Redesigning a nanobody against a DUF1617 family protein

The starting design is a nanobody of 115 residues, modelled against helices and an adjoining loop of its target, a DUF1617 family protein. Every structure and every effect on binding described here is a computational prediction, not a measurement.

The target sequence, which may be one domain of the protein: MKKQLKNSEMVVMVQNLRPLLQLRNKIGYIAARNFRMLSTALTEYEAFKHDLINKYGEPDKDESGNETGTISIKVGSPNFKAFCDELAPFNEMEHEVELMTAKYEDTIGCLSGEEILLLDWMLED

The starting binder: QLQLVESGGGLVQAGGSMRLSCAASRNIADEIVGWHRQAPGKQRELVAKIAGDRTYYADSVKGRFTISRDNTKNTVYLQMNSLKVEDTAVYYCAALEFGSTEIYWGQGTQVTVSS

Folding the sequences together gives this model.
């Protein structure tokens, strides 16, 4: 199934697929294939985001003021706005992505109702 | 929580080779992993980055350095050939999980290139 997808949409789809990558069944297989297709399409977008986080991010600190080993961008800060402004033109760019579908019946005993709703885009009767 | 540990640094003569390793505490096959370096008194700069099957290099190291990934060992490598004194720095690896806005960094490994 071929779909036209925005980078911003594919980011959410990847996030929703990640918990399924641990499954050792047909759903896990389809999730892994779709994750690969979406990740391939997102490669340059995510690589650019990596650069922007390094540009605008600050070391995270614990309650004692020690660095935790991560950097992030504080929401509501001027750096967060600058990050969002630089990323915004790329969020709406579309890619054609070929995705595998699964049947709803294959999710029985495997996915929760919430997971089924989040993954409806890859499910068919 | 992802933990990254760099290793493989040390002293090497100019023209020599060295391989750095970035060992991860879990599977990082689907993450953006970069090598950065910081020389004394200078800003940290990107050296190389691997995203899926794609690789990216700073102009200063293109043709001399190669980034690679071994997913069976949760490790990203930086092969450094034809080393120059200017390559002397602390080398850090950094990982970004797809869809995230948080980068994990290692503690770094010192590379010293002598003439």
């Amino acid at each position: 199934m071929k779909k036209q997808l925005k980078n911003s949409e594919m980011v959410v789809m990847v996030q929703n697929l990640r918990p399924l990558l641990q499954l050792r069944n047909k759903i896990g297989y389809i999730a892994a294939r779709n994750f690969r297709m979406l990740s391939t399409a997102l490669t340059e977008y995510e690589a650019f985001k990596h650069d922007l986080i390094n540009k605008y991010g600050e070391p995270d600190k614990d309650e004692s003021g020690n660095e935790t080993g991560t950097i992030s961008i504080k929401v509501g800060s001027p750096n967060f706005k600058a990050f969002c402004d630089e990323l915004a033109p790329f969020n709406e760019m579309e890619h054609e992505v070929e995705l595998m579908t699964a049947k709803y019946e294959d999710t029985i005993g495997c996915l929760s109702g919430e997971e089924i709703l989040l993954l409806d885009w890859m499910l068919e009767d | 929580q992802l933990q990254l540990v760099e290793s493989g640094g040390g002293l090497v003569q100019a023209g020599g080779s060295m391989r750095l390793s970035c060992a991860a505490s879990r599977n990082i096959a689907d993450e953006i992993v970069g090598w950065h370096r910081q020389a004394p008194g200078k800003q940290r700069e990107l050296v190389a980055k691997i995203a899926g099957d794609r690789t990216y290099y700073a102009d200063s190291v293109k043709g001399r350095f190669t980034i690679s990934r071994d997913n069976t060992k949760n490790t990203v490598y930086l092969q450094m050939n034809s080393l120059k004194v200017e390559d002397t720095a602390v080398y850090y690896c950094a990982a970004l999980e797809f869809g995230s806005t948080e980068i994990y960094w290692g503690q770094g490994t010192q590379v010293t290139v002598s003439s």

Residues are numbered sequentially along each chain, not by an antibody scheme. The binder's CDR3 loop stretches across the site, with Phe98 resting on target Ser39, Leu42 and Glu46, and the backbone of Ile103 pairing with that of target Ile71. In CDR2, Lys49 and Arg54 form salt bridges to target Asp51 and Glu44, while CDR1 sets Ile32 against target Glu46 and His50. Both chains have a Lys49. Each round makes a change to the running best, which at first is this design.

Round 1. If the binder takes on Phe98→Glu, its predicted engagement with the target is greatly impaired. The phenyl ring lies against target Ser39, Leu42 and Glu46, whereas the variant cannot be placed with confidence. Glutamate probably suffers both from giving up that nonpolar surface and from bringing a negative charge near Glu46.

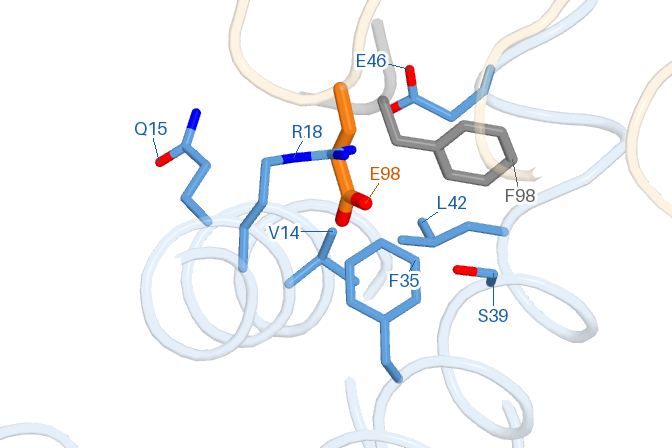
Phe98→Glu laid onto the earlier design's pose, with the old side chain gray, the new one orange, and target residues including Ser39, Leu42 and Glu46 blue. These views use one predicted model apiece and draw its polar contacts as dashes; the discussion ignores those that don't recur across predictions.

Round 2. With Glu102→Lys in CDR3, the computed affinity rises, and this becomes the running best. The glutamate hydrogen bonds to target Thr70 but sits close to the negative charge of target Asp60. Lysine gives up the bond, still leans on Thr70 and removes the repulsion, a plausible source of the gain. Elsewhere, target Arg18 picks up a salt bridge from binder Glu31 and a backbone hydrogen bond from Phe98, though binder Arg26 brings a like charge near it.

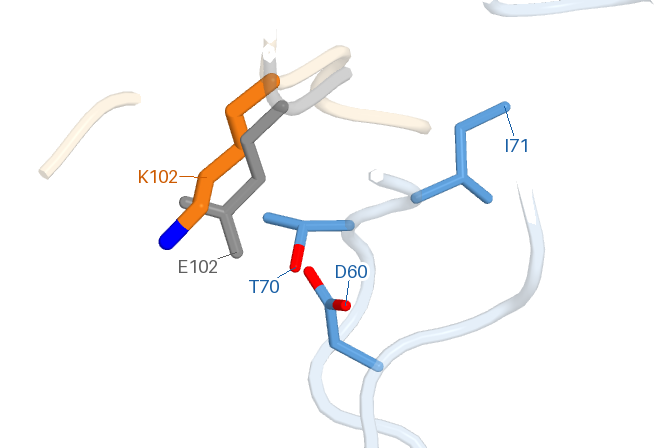
Glu102→Lys beside target Asp60, Thr70 and Ile71.

Round 3. Gly34→Gln in CDR1 is flagged for a large predicted loss of affinity. Glycine only grazes target His50, and the glutamine variant has no reliable pose. Since glycine has no side chain, the likely explanation is that there is too little room here for a long one.

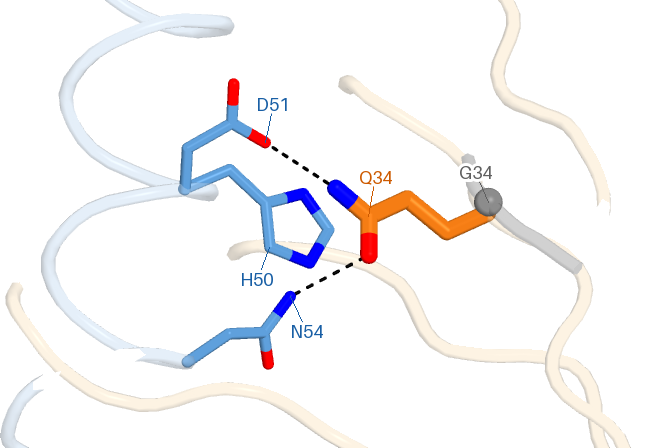
Gly34→Gln with target His50, Asp51 and Asn54.

Round 4. If CDR3 takes on Leu96→Phe, engagement is expected to be preserved, and the running best keeps leucine. Either side chain sits against target Lys49, His50 and Ile53. A few contacts shift elsewhere, but the larger ring seems to do the same nonpolar job with no net benefit.

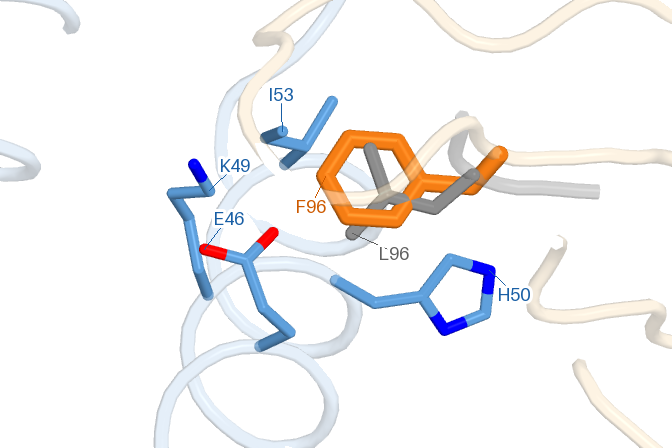
Leu96→Phe among target Glu46, Lys49, His50 and Ile53.

Round 5. With Ser100→Trp in CDR3, the modelled affinity falls. The backbone hydrogen bond to target Lys49 survives, the indole adds contact with target Gln15, and binder Thr101 reaches target Phe83. These contacts do not explain the loss, but they show that touching more of the target need not improve a design.

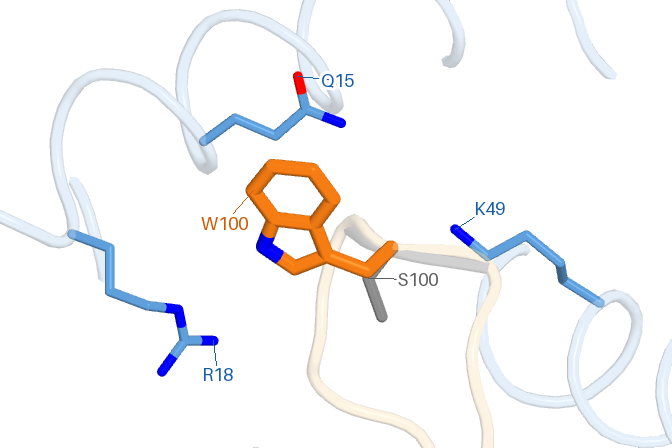
Ser100→Trp near target Gln15, Arg18 and Lys49.

Round 6. For Lys49→Ser in the binder's CDR2, the prediction is a steep drop in affinity. The lysine forms a salt bridge with target Asp51, hydrogen bonds to the backbone of target Ala47 and lies along His50. No dependable pose emerges with serine, which is uncharged and presumably too short to reach those partners.

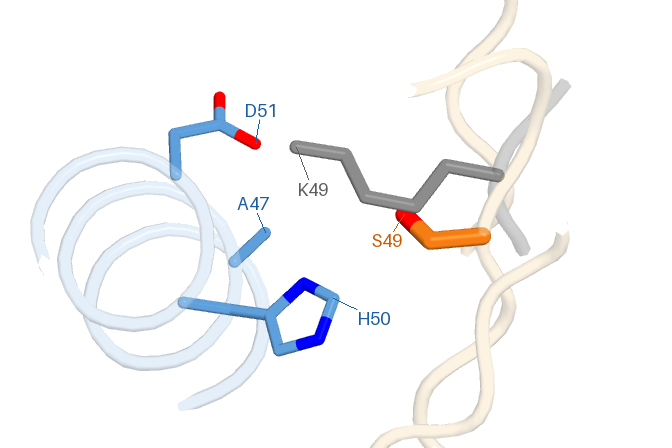
Binder Lys49→Ser with target Ala47, His50 and Asp51.

Round 7. If the binder takes on Lys102→Arg, its predicted engagement holds about level, so lysine stays. Both residues rest on target Thr70, and neither puts a negative charge beside target Asp60. That fits the idea that charge matters more here than the exact shape of the side chain.

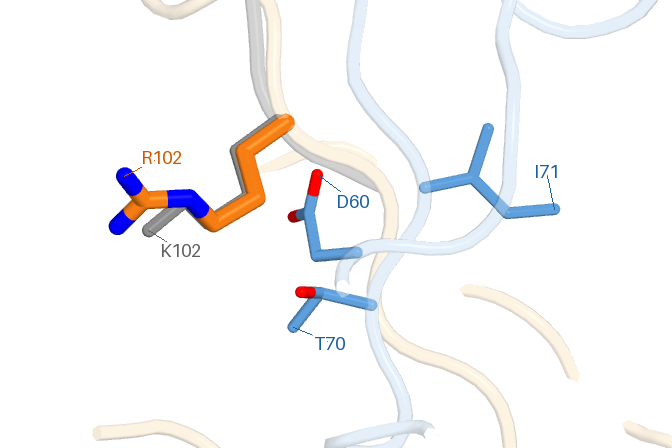
Lys102→Arg beside target Asp60, Thr70 and Ile71.

Round 8. With Gly99→Tyr in CDR3, the computed affinity falls sharply. Glycine brings its backbone close enough to hydrogen bond with target Gln15 and Glu46, while the tyrosine variant finds no convincing placement. A bulky ring probably cannot fit where the main chain approaches the target so closely.

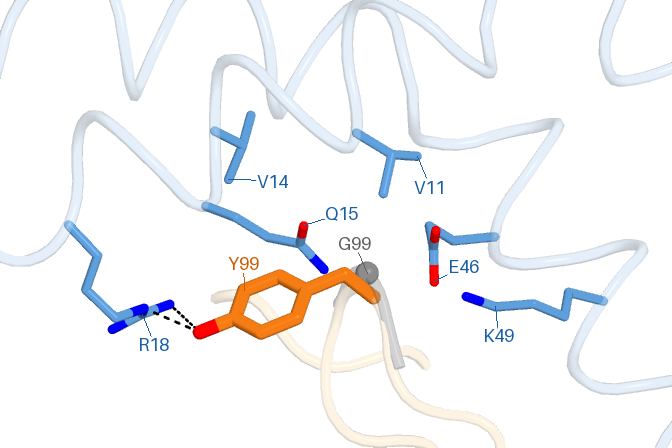
Gly99→Tyr among target Val11, Val14, Gln15 and Glu46.

Round 9. Binder Lys49→His is flagged for a large predicted loss of affinity. As with serine, the model cannot settle on a pose. Histidine is shorter than lysine and mostly neutral, so the two results together suggest that linking target Asp51 and the Ala47 backbone takes a long, positively charged side chain.

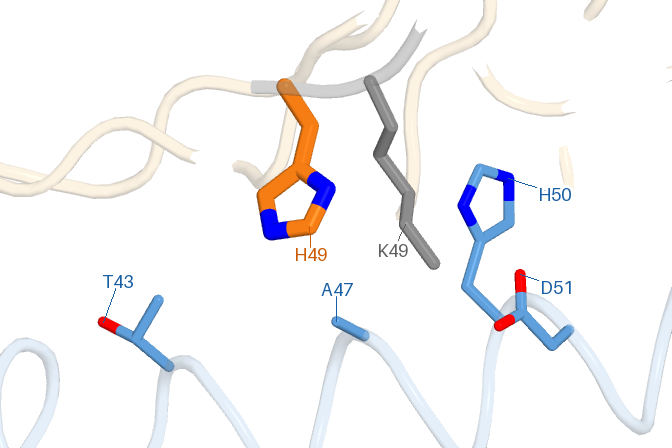
Binder Lys49→His with target Thr43, Ala47, His50 and Asp51.

Round 10. If CDR3 takes on Ile103→Glu, modelled engagement is about the same, and the change is not kept. Isoleucine presses against target His50 and Ile53, and glutamate trades that packing for a hydrogen bond to His50. The backbone pairing with target Ile71 persists, and binder Thr101 now meets target Ile53 and Phe83, which may help compensate.

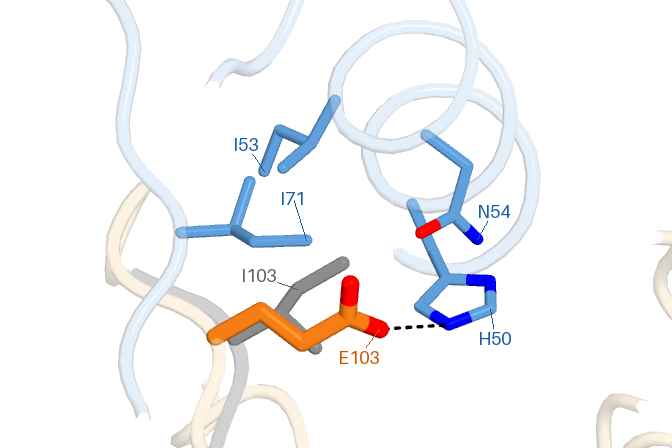
Ile103→Glu with target His50, Ile53, Asn54 and Ile71.

Round 11. With Ile103→Ser, the predicted affinity stays roughly where it was, and isoleucine remains. Serine replaces the nonpolar contacts with hydrogen bonds to target His50 and Asn54. Three very different side chains fare alike here, and all keep the backbone bond to target Ile71, so the main chain may be what counts.

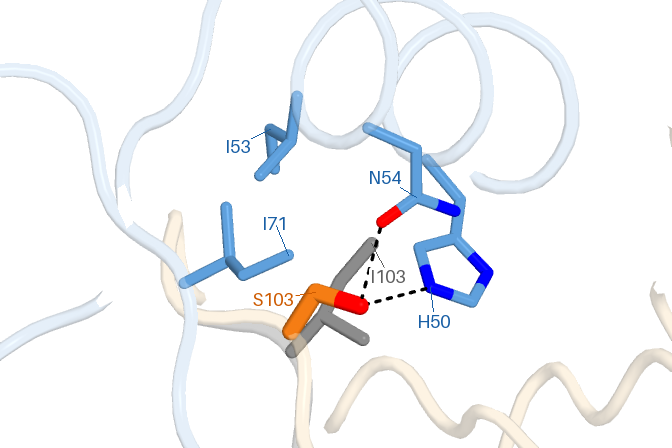
Ile103→Ser with target His50, Ile53, Asn54 and Ile71.

Round 12. For Asp30→Leu in CDR1, the prediction is little effect on affinity, and the running best is unchanged. Aspartate and leucine both touch target Phe35. A greasy side chain might look like the natural partner for that ring, but it brings no new contact.

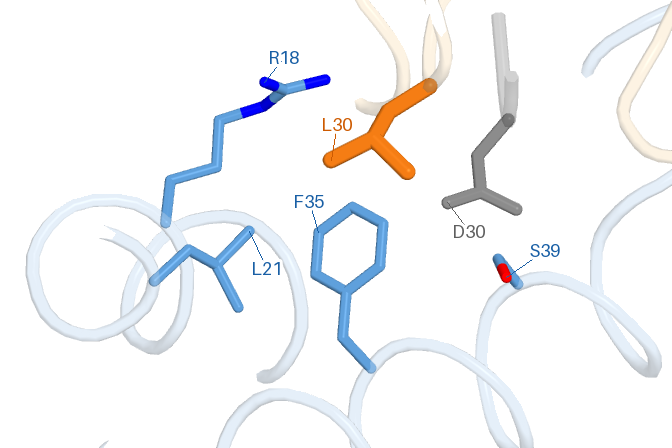
Asp30→Leu near target Arg18, Leu21, Phe35 and Ser39.

Round 13. If the binder takes on Gly99→Ser, its engagement is expected to be impaired. Serine keeps the backbone hydrogen bonds to target Gln15 and Glu46 and adds packing on Gln15. However, target Arg18 loses its salt bridge with binder Glu31 and its hydrogen bond with the Phe98 backbone. Even a small side chain seems to nudge the loop, though at less cost than tyrosine.

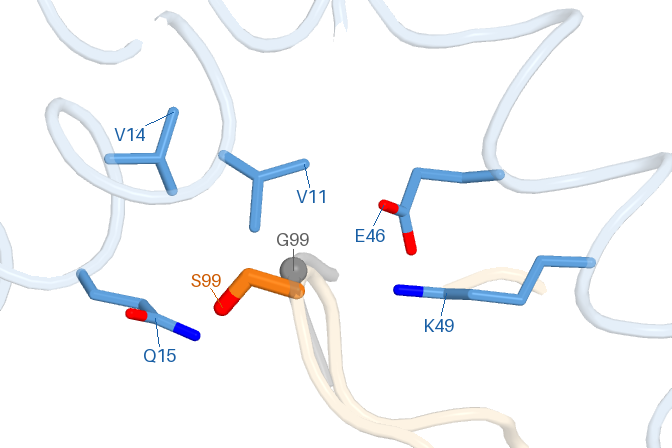
Gly99→Ser among target Val11, Val14, Gln15 and Glu46.

Round 14. With Ile32→Val in CDR1, the computed affinity rises, giving a new running best. Valine, one carbon smaller, keeps the contacts with target Glu46 and His50 and adds Ala47. Binder Phe98 and Thr101 also reach target Val14 and Phe83, while binder Asp30 leaves target Phe35, and Arg26 and Glu31 part from target Arg18. The shorter side chain may let the binder sit more snugly on the helix.

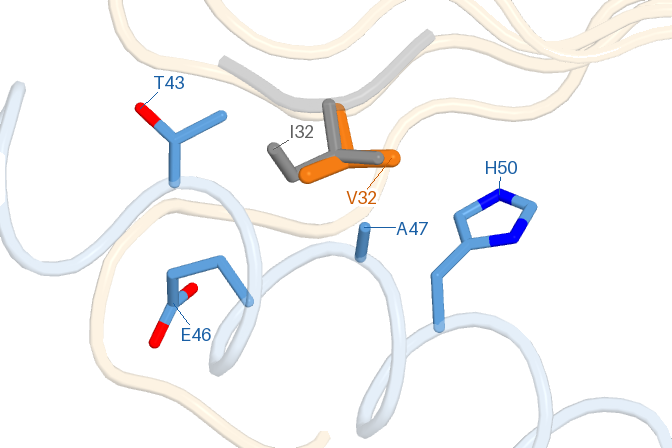
Ile32→Val against target Thr43, Glu46, Ala47 and His50.

Round 15. Arg54→Ser in CDR2 is flagged for a predicted loss of affinity. Arginine lies against target Glu44 and forms a salt bridge with it, whereas serine only brushes target Thr43. Binder Tyr56 also comes away from target Ala47. The charge pair probably helps hold this part of CDR2 down.

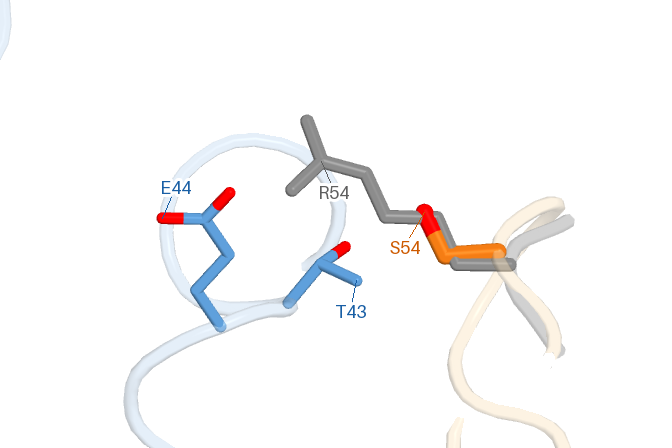
Arg54→Ser beside target Thr43 and Glu44.

Round 16. If CDR1 takes on Glu31→Leu, predicted engagement is enhanced, and the change joins the running best. Neither residue makes a lasting contact with the target, so the effect appears indirect. Neighbouring Asp30 gains a salt bridge to target Arg18 and returns to target Phe35, which may account for it. Against that, binder Arg26 again nears Arg18, and the contacts with target Val14 and Phe83 disappear.

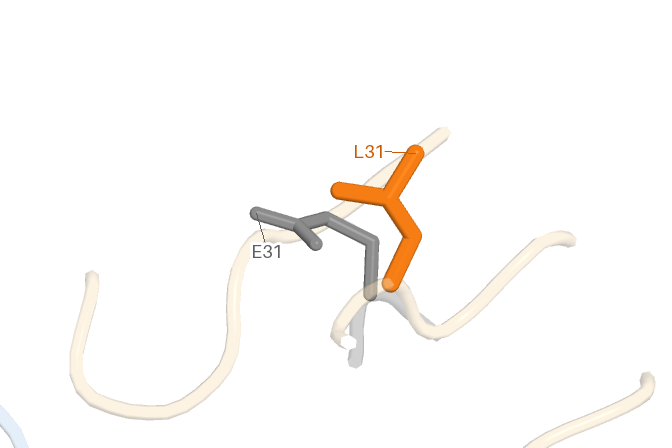
Glu31→Leu, with no target residue close enough to be drawn.

Round 17. With Phe98→His, the modelled affinity falls. Histidine retains the backbone hydrogen bond to target Arg18 and the packing on Ser39 and Glu46, and even adds a hydrogen bond to Ser39. It no longer touches target Leu42 or Thr43. The new bond may not repay the cost of taking a polar ring out of water.

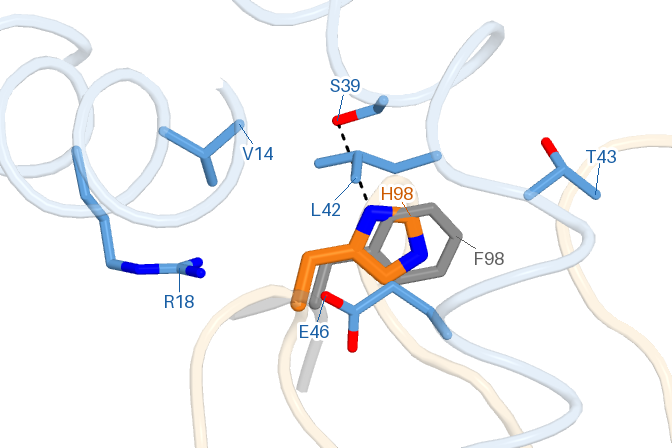
Phe98→His among target Arg18, Ser39, Leu42, Thr43 and Glu46.

Round 18. For Val32→Ile, the prediction is weaker binding. Restoring the original residue keeps the contacts with target Glu46 and His50 but drops Ala47. This mirrors round 14 and shows that the preference for valine holds with leucine at binder position 31 as well.

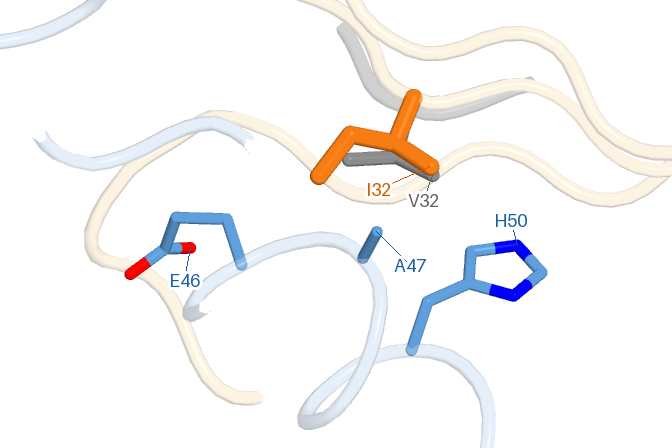
Val32→Ile against target Glu46, Ala47 and His50.

Round 19. If the binder takes on Phe98→Ile, its engagement is expected to be preserved, and phenylalanine stays. Isoleucine keeps the backbone bond to target Arg18 and the packing on Ser39 and Glu46, while binder Val32 slips off target Ala47. Like histidine, it misses target Leu42 and Thr43, so losing those contacts cannot alone explain round 17. Nonpolar character is the likelier requirement.

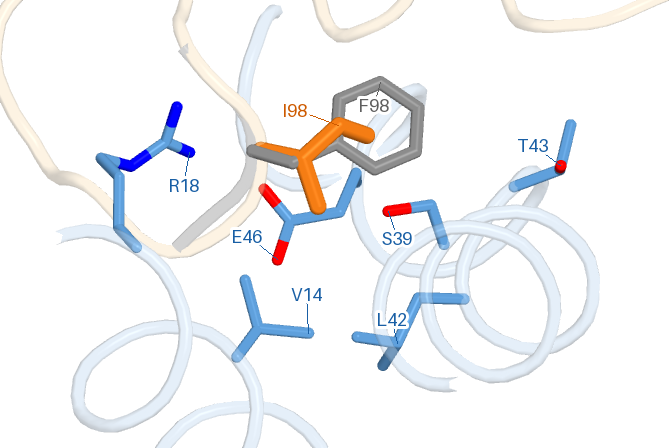
Phe98→Ile among target Arg18, Ser39, Leu42, Thr43 and Glu46.

The best design overall is the one from round 16, carrying Glu31→Leu/Ile32→Val/Glu102→Lys. It is predicted to bind far better than the starting design, and its interface is modelled with confidence.

Its sequence: QLQLVESGGGLVQAGGSMRLSCAASRNIADLVVGWHRQAPGKQRELVAKIAGDRTYYADSVKGRFTISRDNTKNTVYLQMNSLKVEDTAVYYCAALEFGSTKIYWGQGTQVTVSS

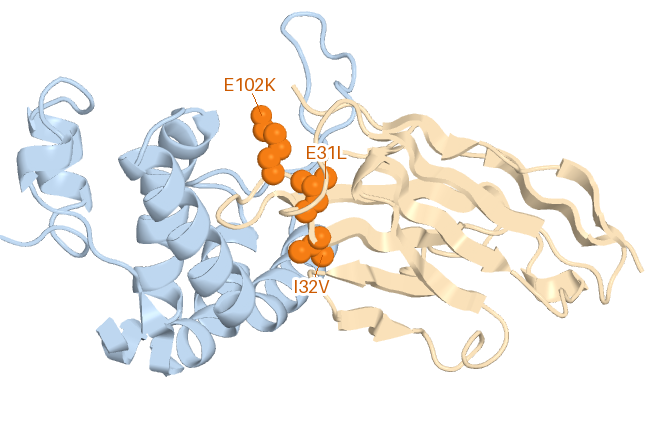
The whole final complex, with the target pale blue, the binder pale orange, and the side chains from Glu31→Leu/Ile32→Val/Glu102→Lys as orange spheres.

Against this target, the predictions favor a binder that complements its acidic residues. Long, positive side chains at binder positions 49 and 54 pair with target Asp51 and Glu44, and lysine or arginine suits position 102, near target Asp60. They also favor nonpolar side chains on the helices: phenylalanine or isoleucine at binder position 98, leucine or phenylalanine at 96, and valine over isoleucine at 32. Leucine is preferred to glutamate at 31, apparently through its effect on its neighbours.

Much of the remaining interface runs through the binder's backbone, at Gly99, Ser100, Ile103 and Trp105. Position 103 accepts quite different side chains, while 99 does best as glycine. The predictions argue against adding bulk at binder positions 34, 99 and 100, putting a polar or acidic residue at 98, leaving a negative charge at 102, or trading the charged reach of Lys49 and Arg54 for something shorter.